# Side-chain swaps in a nanobody against a GPLGLI family protein

Target, a GLPGLI family protein from Flavobacteriaceae: MTKHTINSSILLVLLFIGFNSQSQDINGKITYKGVVKQTFVDSAVAAIKKEKISMSYKKDIIYAMENAHPDEFVLSFKKDESYYYKEPTLEKNIDLMGSRAGSSPYYVNKTLNKTIQVSSVLGNIDKIPLEWEITNKTKKIGKYTCRQAKTTEKIYSRNGYFLYNKIIAWFAPDIPISFGPKNYNGLPGLILQIDYKEFTLTAIKINLNIKEKDLEIKRVDDIDKLVSEKESHKRIEEIMSDREKMYKN

Starting nanobody: QVQLQESGGGLVQPGGSLRLSCAASGFNVDNYIMSWVRQAPGEGREWVSDILFDLGETFYADSVKGRFTIARDNVKNTLYLLMDSLKSDDTAVYYCARLTYDFKRKSRITDHWGQGTQVTVSS

Here is the predicted structure of the unmutated complex.
């Protein structure tokens, strides 16, 4: 069995990447809307219904979950770099759910082949590159015809086991850059939508006519001090295991 | 100047509800672990709940799990403790605290406490 037979999808992706590398001078600013999936909300509501708490309080919590506000995120990119961050929300509500798409910024440097999740608590995390399978499915997002790609993200659980999360991306080949929201990148076109178990992220504003001086890229310069994904989960486990010991007396 | 100011405590009957607030100033709560900790008269401090804002992770002590919810005001630099089904054992001064974690020493570092707010559960 030869590698080219097993890696036919990888070879196709590498050919696309090779052709698109000469067009990396597109500058842009993309706004994504993040929305929690109803199936995830329904599961959280079902869990609350089992709790032994007052019905009045239960109703208030369920209302907050069912009326979760979407979040907005900005991706700015120029040359071989991108920066992704969550916009502050303007609504004055207690928010127990939000979009579930997280709040961490991400920095990507294609020349260094780095995707970095910024975390003040855990350190700057070196995210593992995703391996995409591009399919034949298409759909329109705005004026763009997008192609589907799939991957499975291997993440560490809090208990030291791996979780394998299915991710569907829709990317626009007509925007020939390999950026996207969060740690989702490396496709031969800008990712305009992510469909994940808990949330969707969808591009709602696409500005490709923005001048370089109007883009702010917050670089991560300390590449020598990145934290691996495995170490980041170990750090969460250390925080969790220690807290009750400190205050039991 | 780092400042944490709790409010919302009071007297409540068993089974009642309260909402505590912690207004933070002089720092961005997203950069820290934020905690609720309580202390009953003559007792040591007892951890109640944590939130790691940049990861969206929340944690609860077993004694309050399912009855208490830690939450954030989306606009203000403020966190809440939503308490329901209150019991006499919940009577304590409730403190908001700011922490970091020292991964070399494998220990929490609490570097700032609020003044506390009294919660009294009595019939």
């Amino acid at each position: 069995m030869t590698k080219h037979t097993i890696n036919s999808s990888i070879l196709l992706v590498l050919l696309f990447i090779g052709f698109n590398s000469q067009s990396q001078d597109i500058n842009g600013k993309i706004t994504y809307k993040g929305v929690v999936k109803q199936t995830f909300v329904d599961s959280a509501v079902a869990a609350i219904k089992k709790e032994k708490i007052s019905m009045s309080y239960k109703k208030d919590i369920i209302y907050a979950m069912e009326n979760a506000h979407p979040d907005e995120f900005v991706l700015s990119f120029k040359k071989d770099e991108s920066y992704y961050y969550k916009e502050p929300t303007l609504e004055k509500n207690i928010d127990l759910m939000g979009s579930r798409a997280g709040s961490s910024p991400y920095y990507v440097n294609k020349t260094l082949n780095k995707t970095i999740q910024v975390s003040s608590v855990l350190g700057n995390i070196d995210k593992i590159p995703l391996e995409w399978e591009i399919t034949n499915k298409t759909k329109k997002i705005g004026k763009y015809t997008c192609r589907q790609a799939k991957t499975t993200e291997k993440i560490y659980s809090r208990n030291g086991y791996f979780l394998y999360n299915k991710i569907i991306a829709w990317f626009a080949p007509d925007i020939p850059i390999s950026f996207g929201p969060k740690n989702y990148n490396g496709l031969p076109g800008l990712i305009l939508q992510i469909d994940y178990k808990e949330f969707t992220l969808t591009a709602i504003k696409i500005n490709l006519n923005i001048k370089e001086k109007d883009l702010e890229i917050k670089r991560v310069d300390d590449i020598d001090k990145l934290v691996s994904e495995k170490e980041s989960h170990k750090r969460i486990e250390e925080i969790m295991s220690d807290r009750e010991k400190m205050y039991k007396n | 100047q780092v400042q944490l100011q709790e409010s919302g405590g009071g007297l409540v009957q068993p089974g009642g509800s309260l909402r505590l607030s912690c207004a933070a100033s002089g720092f961005n709560v997203d950069n820290y672990i934020m905690s609720w900790v309580r202390q009953a008269p003559g007792e040591g401090r007892e951890w109640v709940s944590d939130i790691l804002f940049d990861l969206g992770e929340t944690f609860y002590a077993d004694s309050v799990k399912g009855r208490f919810t830690i939450a954030r005001d989306n606009v203000k630099n403020t966190l809440y403790l939503l308490m329901d089904s209150l019991k006499s054992d919940d009577t304590a001064v409730y403190y908001c605290a700011r922490l970091t974690y020292d991964f070399k020493r494998k220990s929490r570092i609490t570097d700032h406490w609020g003044q506390g707010t009294q919660v009294t559960v009595s019939s």

The site combined a helical stretch of the target, Arg235 to Tyr247, with loops carrying Ser103, Ser104, Ser119 to Leu122 and Arg158. The binder's CDR loops met this mixture of hydrophobic, polar and charged groups, while its framework also reached target Tyr57 and the loop around Ile94. Numbering is sequential along each chain, without an antibody scheme.

All structures and outcomes here were computed, not measured.

## p.Phe59Tyr

The first candidate, p.Phe59Tyr in CDR2, performed about as well in silico as the starting design, which remained the reference. Both rings lay against target Arg158, Met240 and Arg243, so the added hydroxyl apparently offered little.

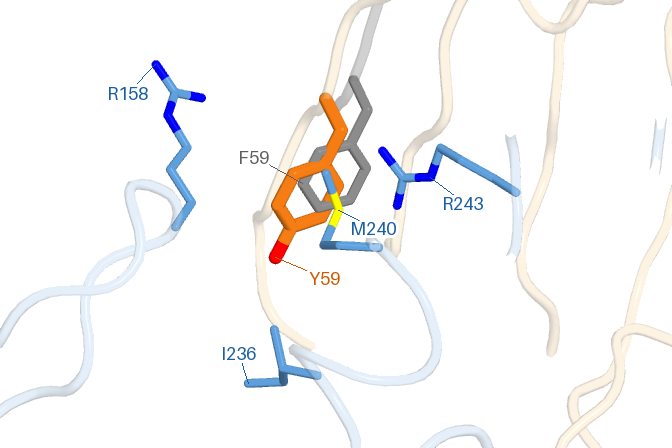
The p.Phe59Tyr swap, old side chain gray and new orange, with target Arg158, Met240 and Arg243 in blue. The close-ups each come from a single predicted structure, whose polar contacts are dashed; only those that persist from model to model count as bonds in the text.

## p.Asp54Ser/p.Arg108Phe

The pair p.Asp54Ser/p.Arg108Phe was predicted to impair binding. In CDR2, Asp54 had hydrogen-bonded to target Ser104, Ser119 and Ser120, while CDR3's Arg108 rested on target Arg243 and Met246. The candidate could not be placed reliably. Serine may have been too short for that network, but either swap could have been responsible.

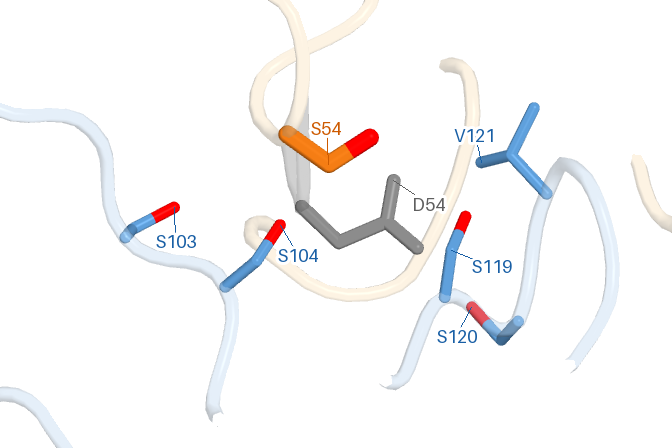
The p.Asp54Ser swap beside target Ser104, Ser119 and Ser120.

## p.Phe103Trp

On its own, p.Phe103Trp underperformed in silico. This CDR3 phenylalanine had leaned on target Arg235 and Ile239. With tryptophan, no dependable arrangement emerged, perhaps because the larger ring fitted poorly against the helix.

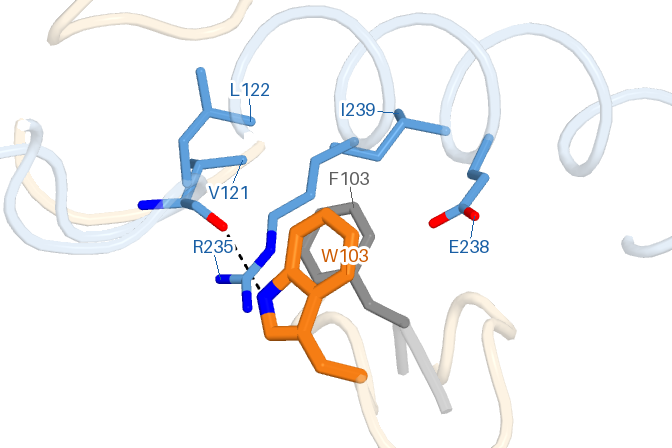
The p.Phe103Trp swap with target Leu122, Arg235 and Ile239.

## p.Phe53Arg/p.Phe103Asn

Together, p.Phe53Arg/p.Phe103Asn were predicted to destabilize the complex. Binder Phe53, in CDR2, had made a backbone hydrogen bond to target Ser103, and binder Phe103 had covered part of the helix. The new binding geometry was uncertain. Losing hydrophobic cover over target Ile239 was one possible cause.

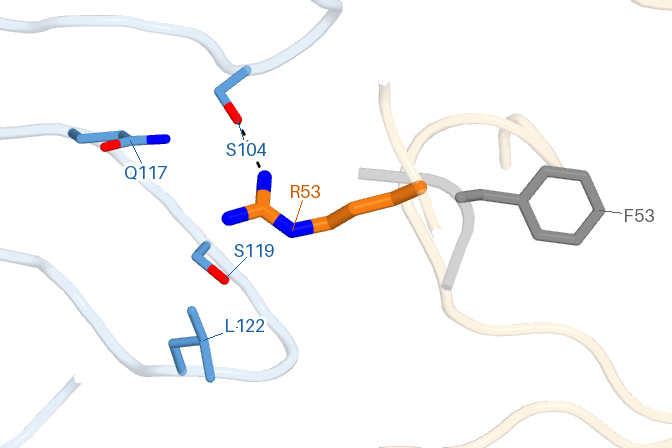
The p.Phe53Arg swap near target Ser104, Gln117 and Ser119.

## p.Tyr101Lys/p.Phe103Glu

The CDR3 candidate p.Tyr101Lys/p.Phe103Glu underperformed the reference in silico. Binder Tyr101 had lain across target Glu238, Ile239 and Asp242, and binder Phe103 against target Arg235 and Ile239. Although the new charges looked complementary, no convincing complex resulted, suggesting that charge could not replace the rings' packing.

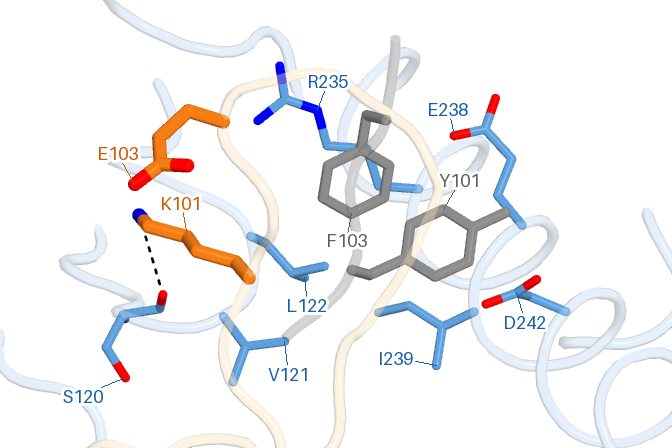
The p.Tyr101Lys/p.Phe103Glu swaps with target Arg235, Glu238, Ile239 and Asp242.

## p.Phe53Val

The swap p.Phe53Val was predicted to improve binding and became the reference. Valine only grazed target Ser103, without the earlier backbone hydrogen bond. Elsewhere, framework Asn74 gained hydrogen bonds to target Asp71, Lys86 and Asp95, while framework Arg19 left target Ile94. The local contacts did not explain the gain; a smaller side chain may have let the binder settle differently.

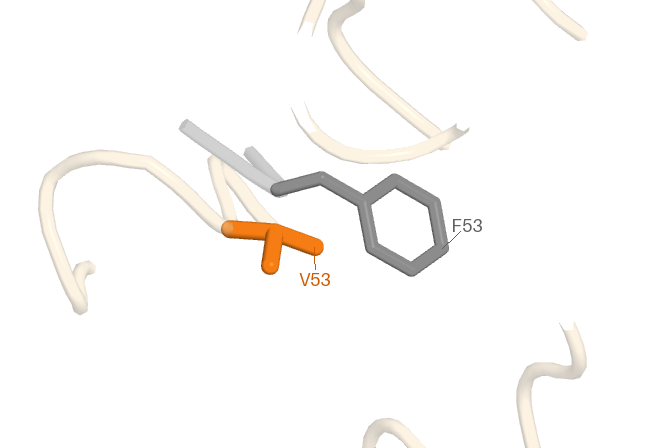
The p.Phe53Val swap, with no target residue near enough to draw.

## p.Glu57Gln/p.Arg108Tyr

With p.Glu57Gln/p.Arg108Tyr, predicted binding was severely impaired. CDR2's Glu57 had formed a salt bridge with target Arg158, which neutral glutamine could not retain, and binder Arg108 had contacted target Arg243 and Met246. Without a trustworthy model of the complex, the cause stayed unresolved.

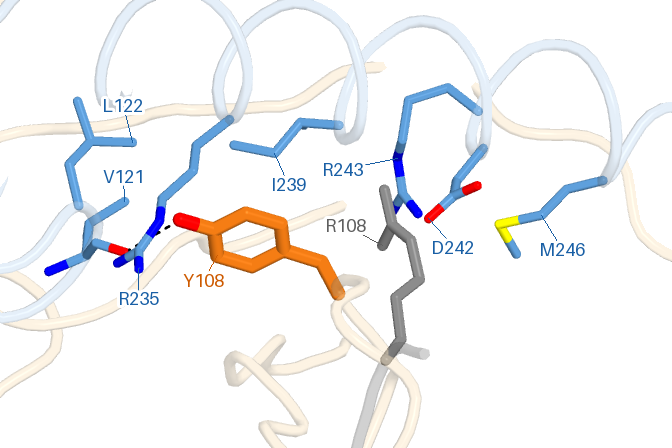
The p.Arg108Tyr swap near target Asp242, Arg243 and Met246.

## p.Tyr101Met/p.Phe103Met

The candidate p.Tyr101Met/p.Phe103Met underperformed by a wide margin in silico. Between them, the two CDR3 rings had covered target Leu122, Arg235, Glu238 and Ile239. The methionine version found no reliable placement, suggesting that flexible hydrophobic chains could not stand in for both rigid rings.

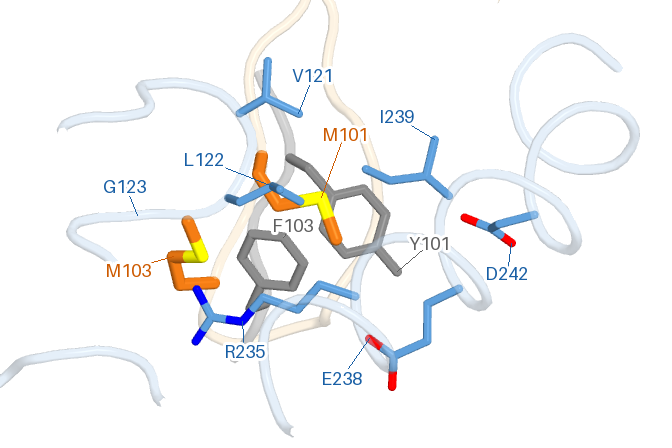
The p.Tyr101Met/p.Phe103Met swaps with target Leu122, Arg235, Glu238 and Ile239.

## p.Asn31Gln

In CDR1, p.Asn31Gln was predicted to destabilize the complex. Asparagine had brushed target Ser120 and Val121; glutamine brushed only Ser120. Framework Asn74 and Leu82 lost backbone hydrogen bonds to target Asp95 and Tyr57, respectively, so one extra methylene may have shifted the binder.

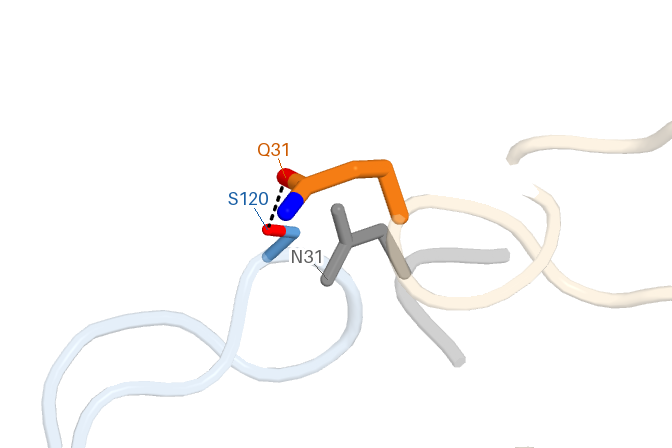
The p.Asn31Gln swap beside target Ser120.

## p.Asp30Ser/p.Arg108Trp

The combination p.Asp30Ser/p.Arg108Trp was predicted to impair binding greatly. CDR1's position 30 lost its faint contact with target Ser103. Tryptophan lay on target Val121 and Ile239, away from arginine's partners, Arg243 and Met246. Binder Asp50 gained a salt bridge to target Arg243, but binder Asn74 lost hydrogen bonds to target Asp71, Lys86 and Asp95, apparently a poor exchange.

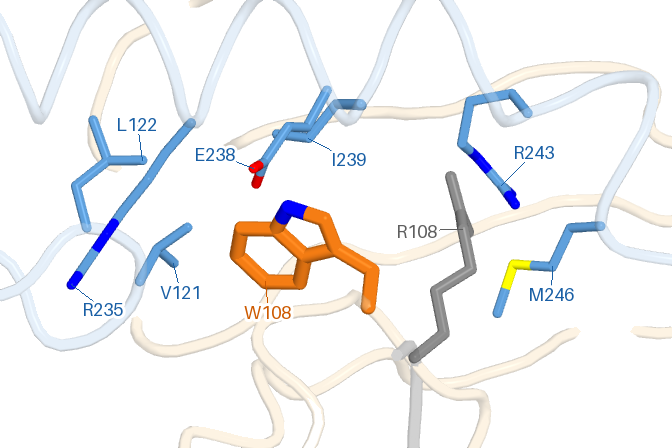
The p.Arg108Trp swap among target Val121, Ile239, Arg243 and Met246.

## p.Leu55Arg/p.Arg108Tyr

In silico, p.Leu55Arg/p.Arg108Tyr underperformed heavily. CDR2's Leu55 had nestled against target Leu122 and Ile236, a hydrophobic patch unlikely to welcome a charge. However, binder Arg108 was also replaced beside the helix, and the model was too uncertain to separate the effects.

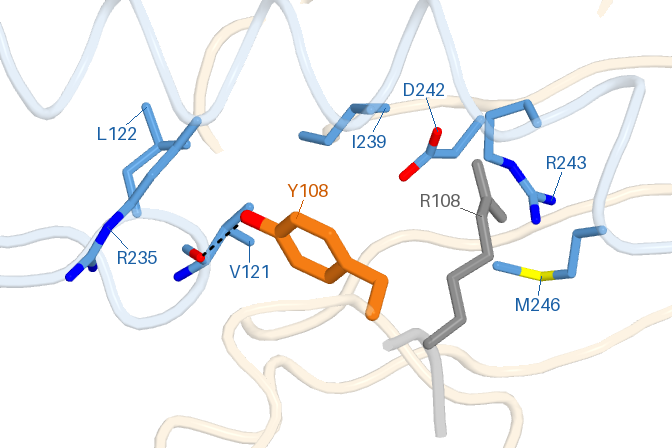
The p.Arg108Tyr swap with target Ile239, Arg243 and Met246.

## p.Leu52Ile/p.Ser107Arg

The candidate p.Leu52Ile/p.Ser107Arg outperformed the reference in silico, and both swaps were carried forward. In CDR2, isoleucine kept leucine's contact with target Val121; in CDR3, arginine skimmed target Asp242 as serine had. Binder Asn31 now rested on target Ser120, and binder Thr58 and Arg108 gained hydrogen bonds to target Arg158 and the Ile239 backbone, respectively. The benefit may have come through these neighbours, with neither swap tested alone.

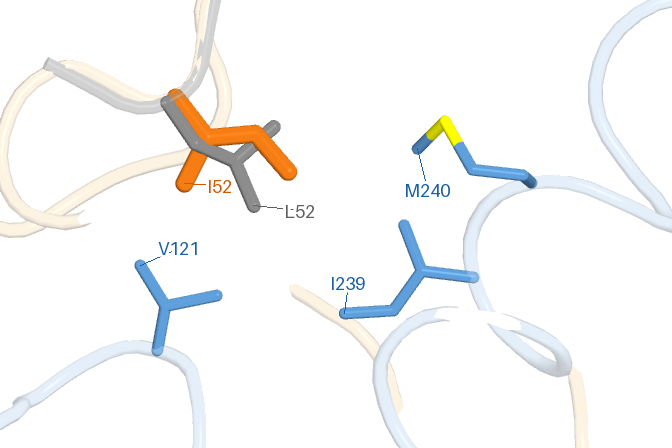
The p.Leu52Ile swap with target Val121, Ile239 and Met240.

## p.Asn31Ile/p.Ile33Leu

The CDR1 pair p.Asn31Ile/p.Ile33Leu was predicted to impair binding. Position 31 moved from target Ser120 to Ser103, and leucine at 33 scarcely reached target Val121 and Ile239, where isoleucine had sat closely. Binder Asp30 gained a salt bridge to target Lys86, but binder Asp54 and Thr58 lost hydrogen bonds to target Ser119 and Arg158. Together, the swaps may have loosened the central fit.

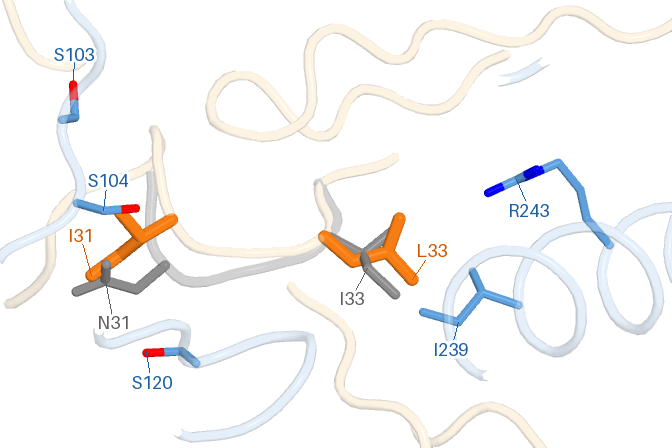
The p.Asn31Ile/p.Ile33Leu swaps, old binder overlaid on the new pose, near target Ser103, Ser120 and Ile239.

## p.Leu99Tyr/p.Tyr101Val

Destabilization of the complex was predicted for p.Leu99Tyr/p.Tyr101Val. Neither residue at CDR3 position 99 engaged the target consistently. Tyrosine at 101 had covered target Glu238 and Ile239, whereas valine only grazed Ile239. Binder Lys106 also lost its salt bridge to target Glu238, and some framework contacts disappeared; these wider losses may have mattered.

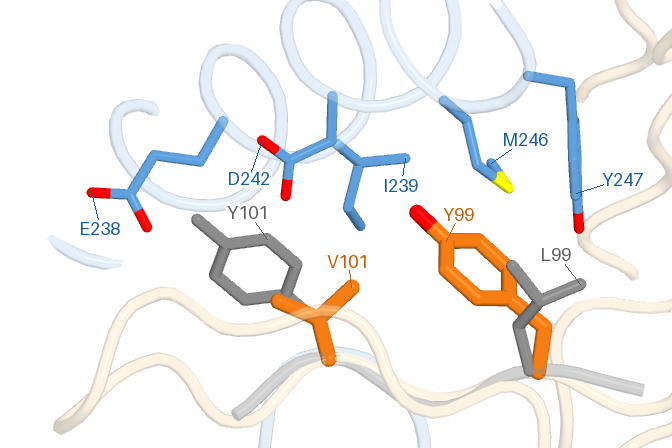
The p.Leu99Tyr/p.Tyr101Val swaps with target Glu238, Ile239 and Tyr247.

## p.Glu57Leu/p.Leu99Asn

The pair p.Glu57Leu/p.Leu99Asn was predicted to stabilize the complex and joined the reference. Binder position 57 traded its salt bridge with target Arg158 for hydrophobic contact with target Ile236, while binder Asn99 lightly touched target Tyr247. Exposed salt bridges often contribute little because water competes for the charges, so the trade may have helped, though its share was not isolated.

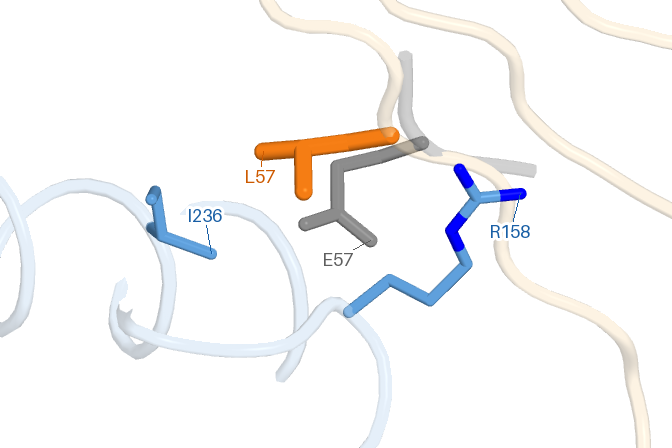
The p.Glu57Leu swap with target Arg158 and Ile236.

## p.Leu55Met/p.Tyr101Ala

Predicted binding was essentially unchanged by p.Leu55Met/p.Tyr101Ala, and the reference stayed. Methionine kept leucine's contact with target Leu122 and added Gln117, Ser119 and Ile125. Alanine gave up most of tyrosine's contact with the target helix. A gain in CDR2 may have offset a loss in CDR3.

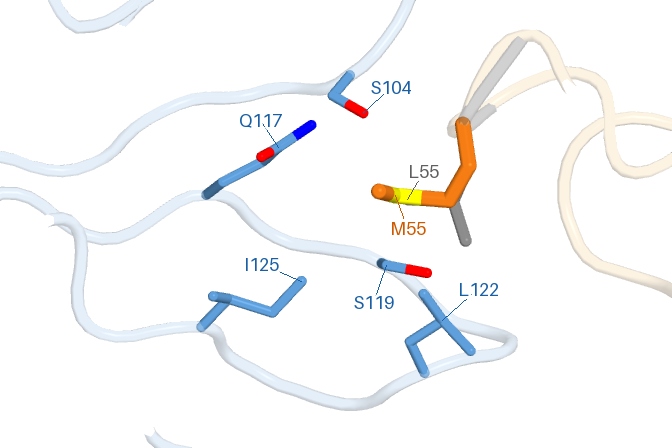
The p.Leu55Met swap among target Gln117, Ser119, Leu122 and Ile125.

## p.Arg108Tyr/p.Thr110Tyr

The CDR3 candidate p.Arg108Tyr/p.Thr110Tyr markedly underperformed in silico. Arginine had rested on target Met246, and threonine had just reached target Tyr247. The tyrosines made hydrogen bonds to the target's Ile239 backbone and Arg243, but binder Leu57 left target Ile236, and binder Asn74 lost bonds to target Lys86 and the Asp95 backbone. Accommodating the rings may have disturbed the wider interface.

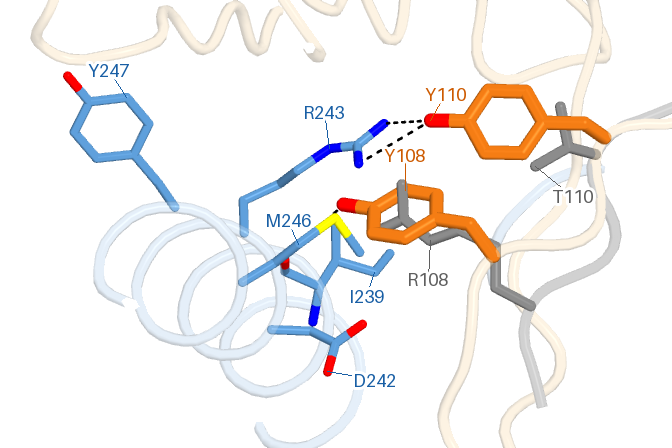
The p.Arg108Tyr/p.Thr110Tyr swaps with target Ile239, Arg243, Met246 and Tyr247.

## The resulting design and the target's preferences

The best candidate carried p.Leu52Ile/p.Phe53Val/p.Glu57Leu/p.Leu99Asn/p.Ser107Arg. It far outperformed the start in silico, with moderate confidence in its predicted interface.

Its sequence: QVQLQESGGGLVQPGGSLRLSCAASGFNVDNYIMSWVRQAPGEGREWVSDIIVDLGLTFYADSVKGRFTIARDNVKNTLYLLMDSLKSDDTAVYYCARNTYDFKRKRRITDHWGQGTQVTVSS

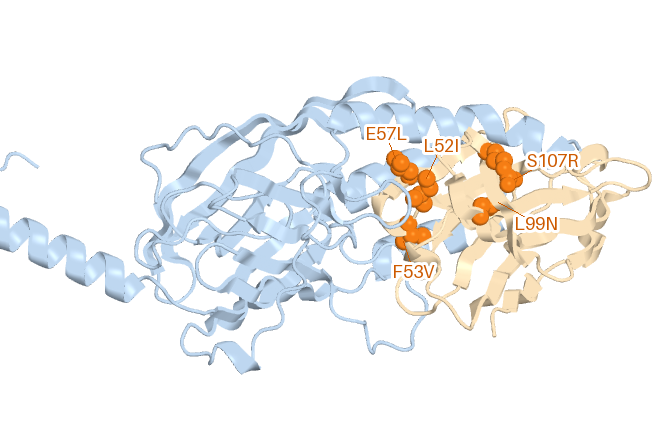
The whole final complex, target pale blue and binder pale orange, with side chains that differ from the start as orange spheres.

The predictions favored a hydrophobic centre, with binder Ile33 and Ile52 against target Val121 and Ile239, and binder Leu55 and Leu57 against target Leu122 and Ile236. Along the target helix they favored binder Phe103 and Tyr101, although alanine at 101 was tolerated alongside methionine at 55. Around that centre, they favored valine over phenylalanine at binder position 53 and retained polar Asn31 and Asp54 beside the target's serine-rich loops. The framework also carried the interface, through Asn74's hydrogen bonds and packing against target Tyr57, Ile94 and Tyr247.

The predictions disfavored lengthening binder Asn31 or enlarging binder Phe103. Every candidate lacking that phenylalanine underperformed, as did every one with an aromatic residue replacing binder Arg108, although those at 108 always came with a second swap. Overall, they favored hydrophobic fit that preserved the framework's hydrogen bonds over new contacts made at their expense.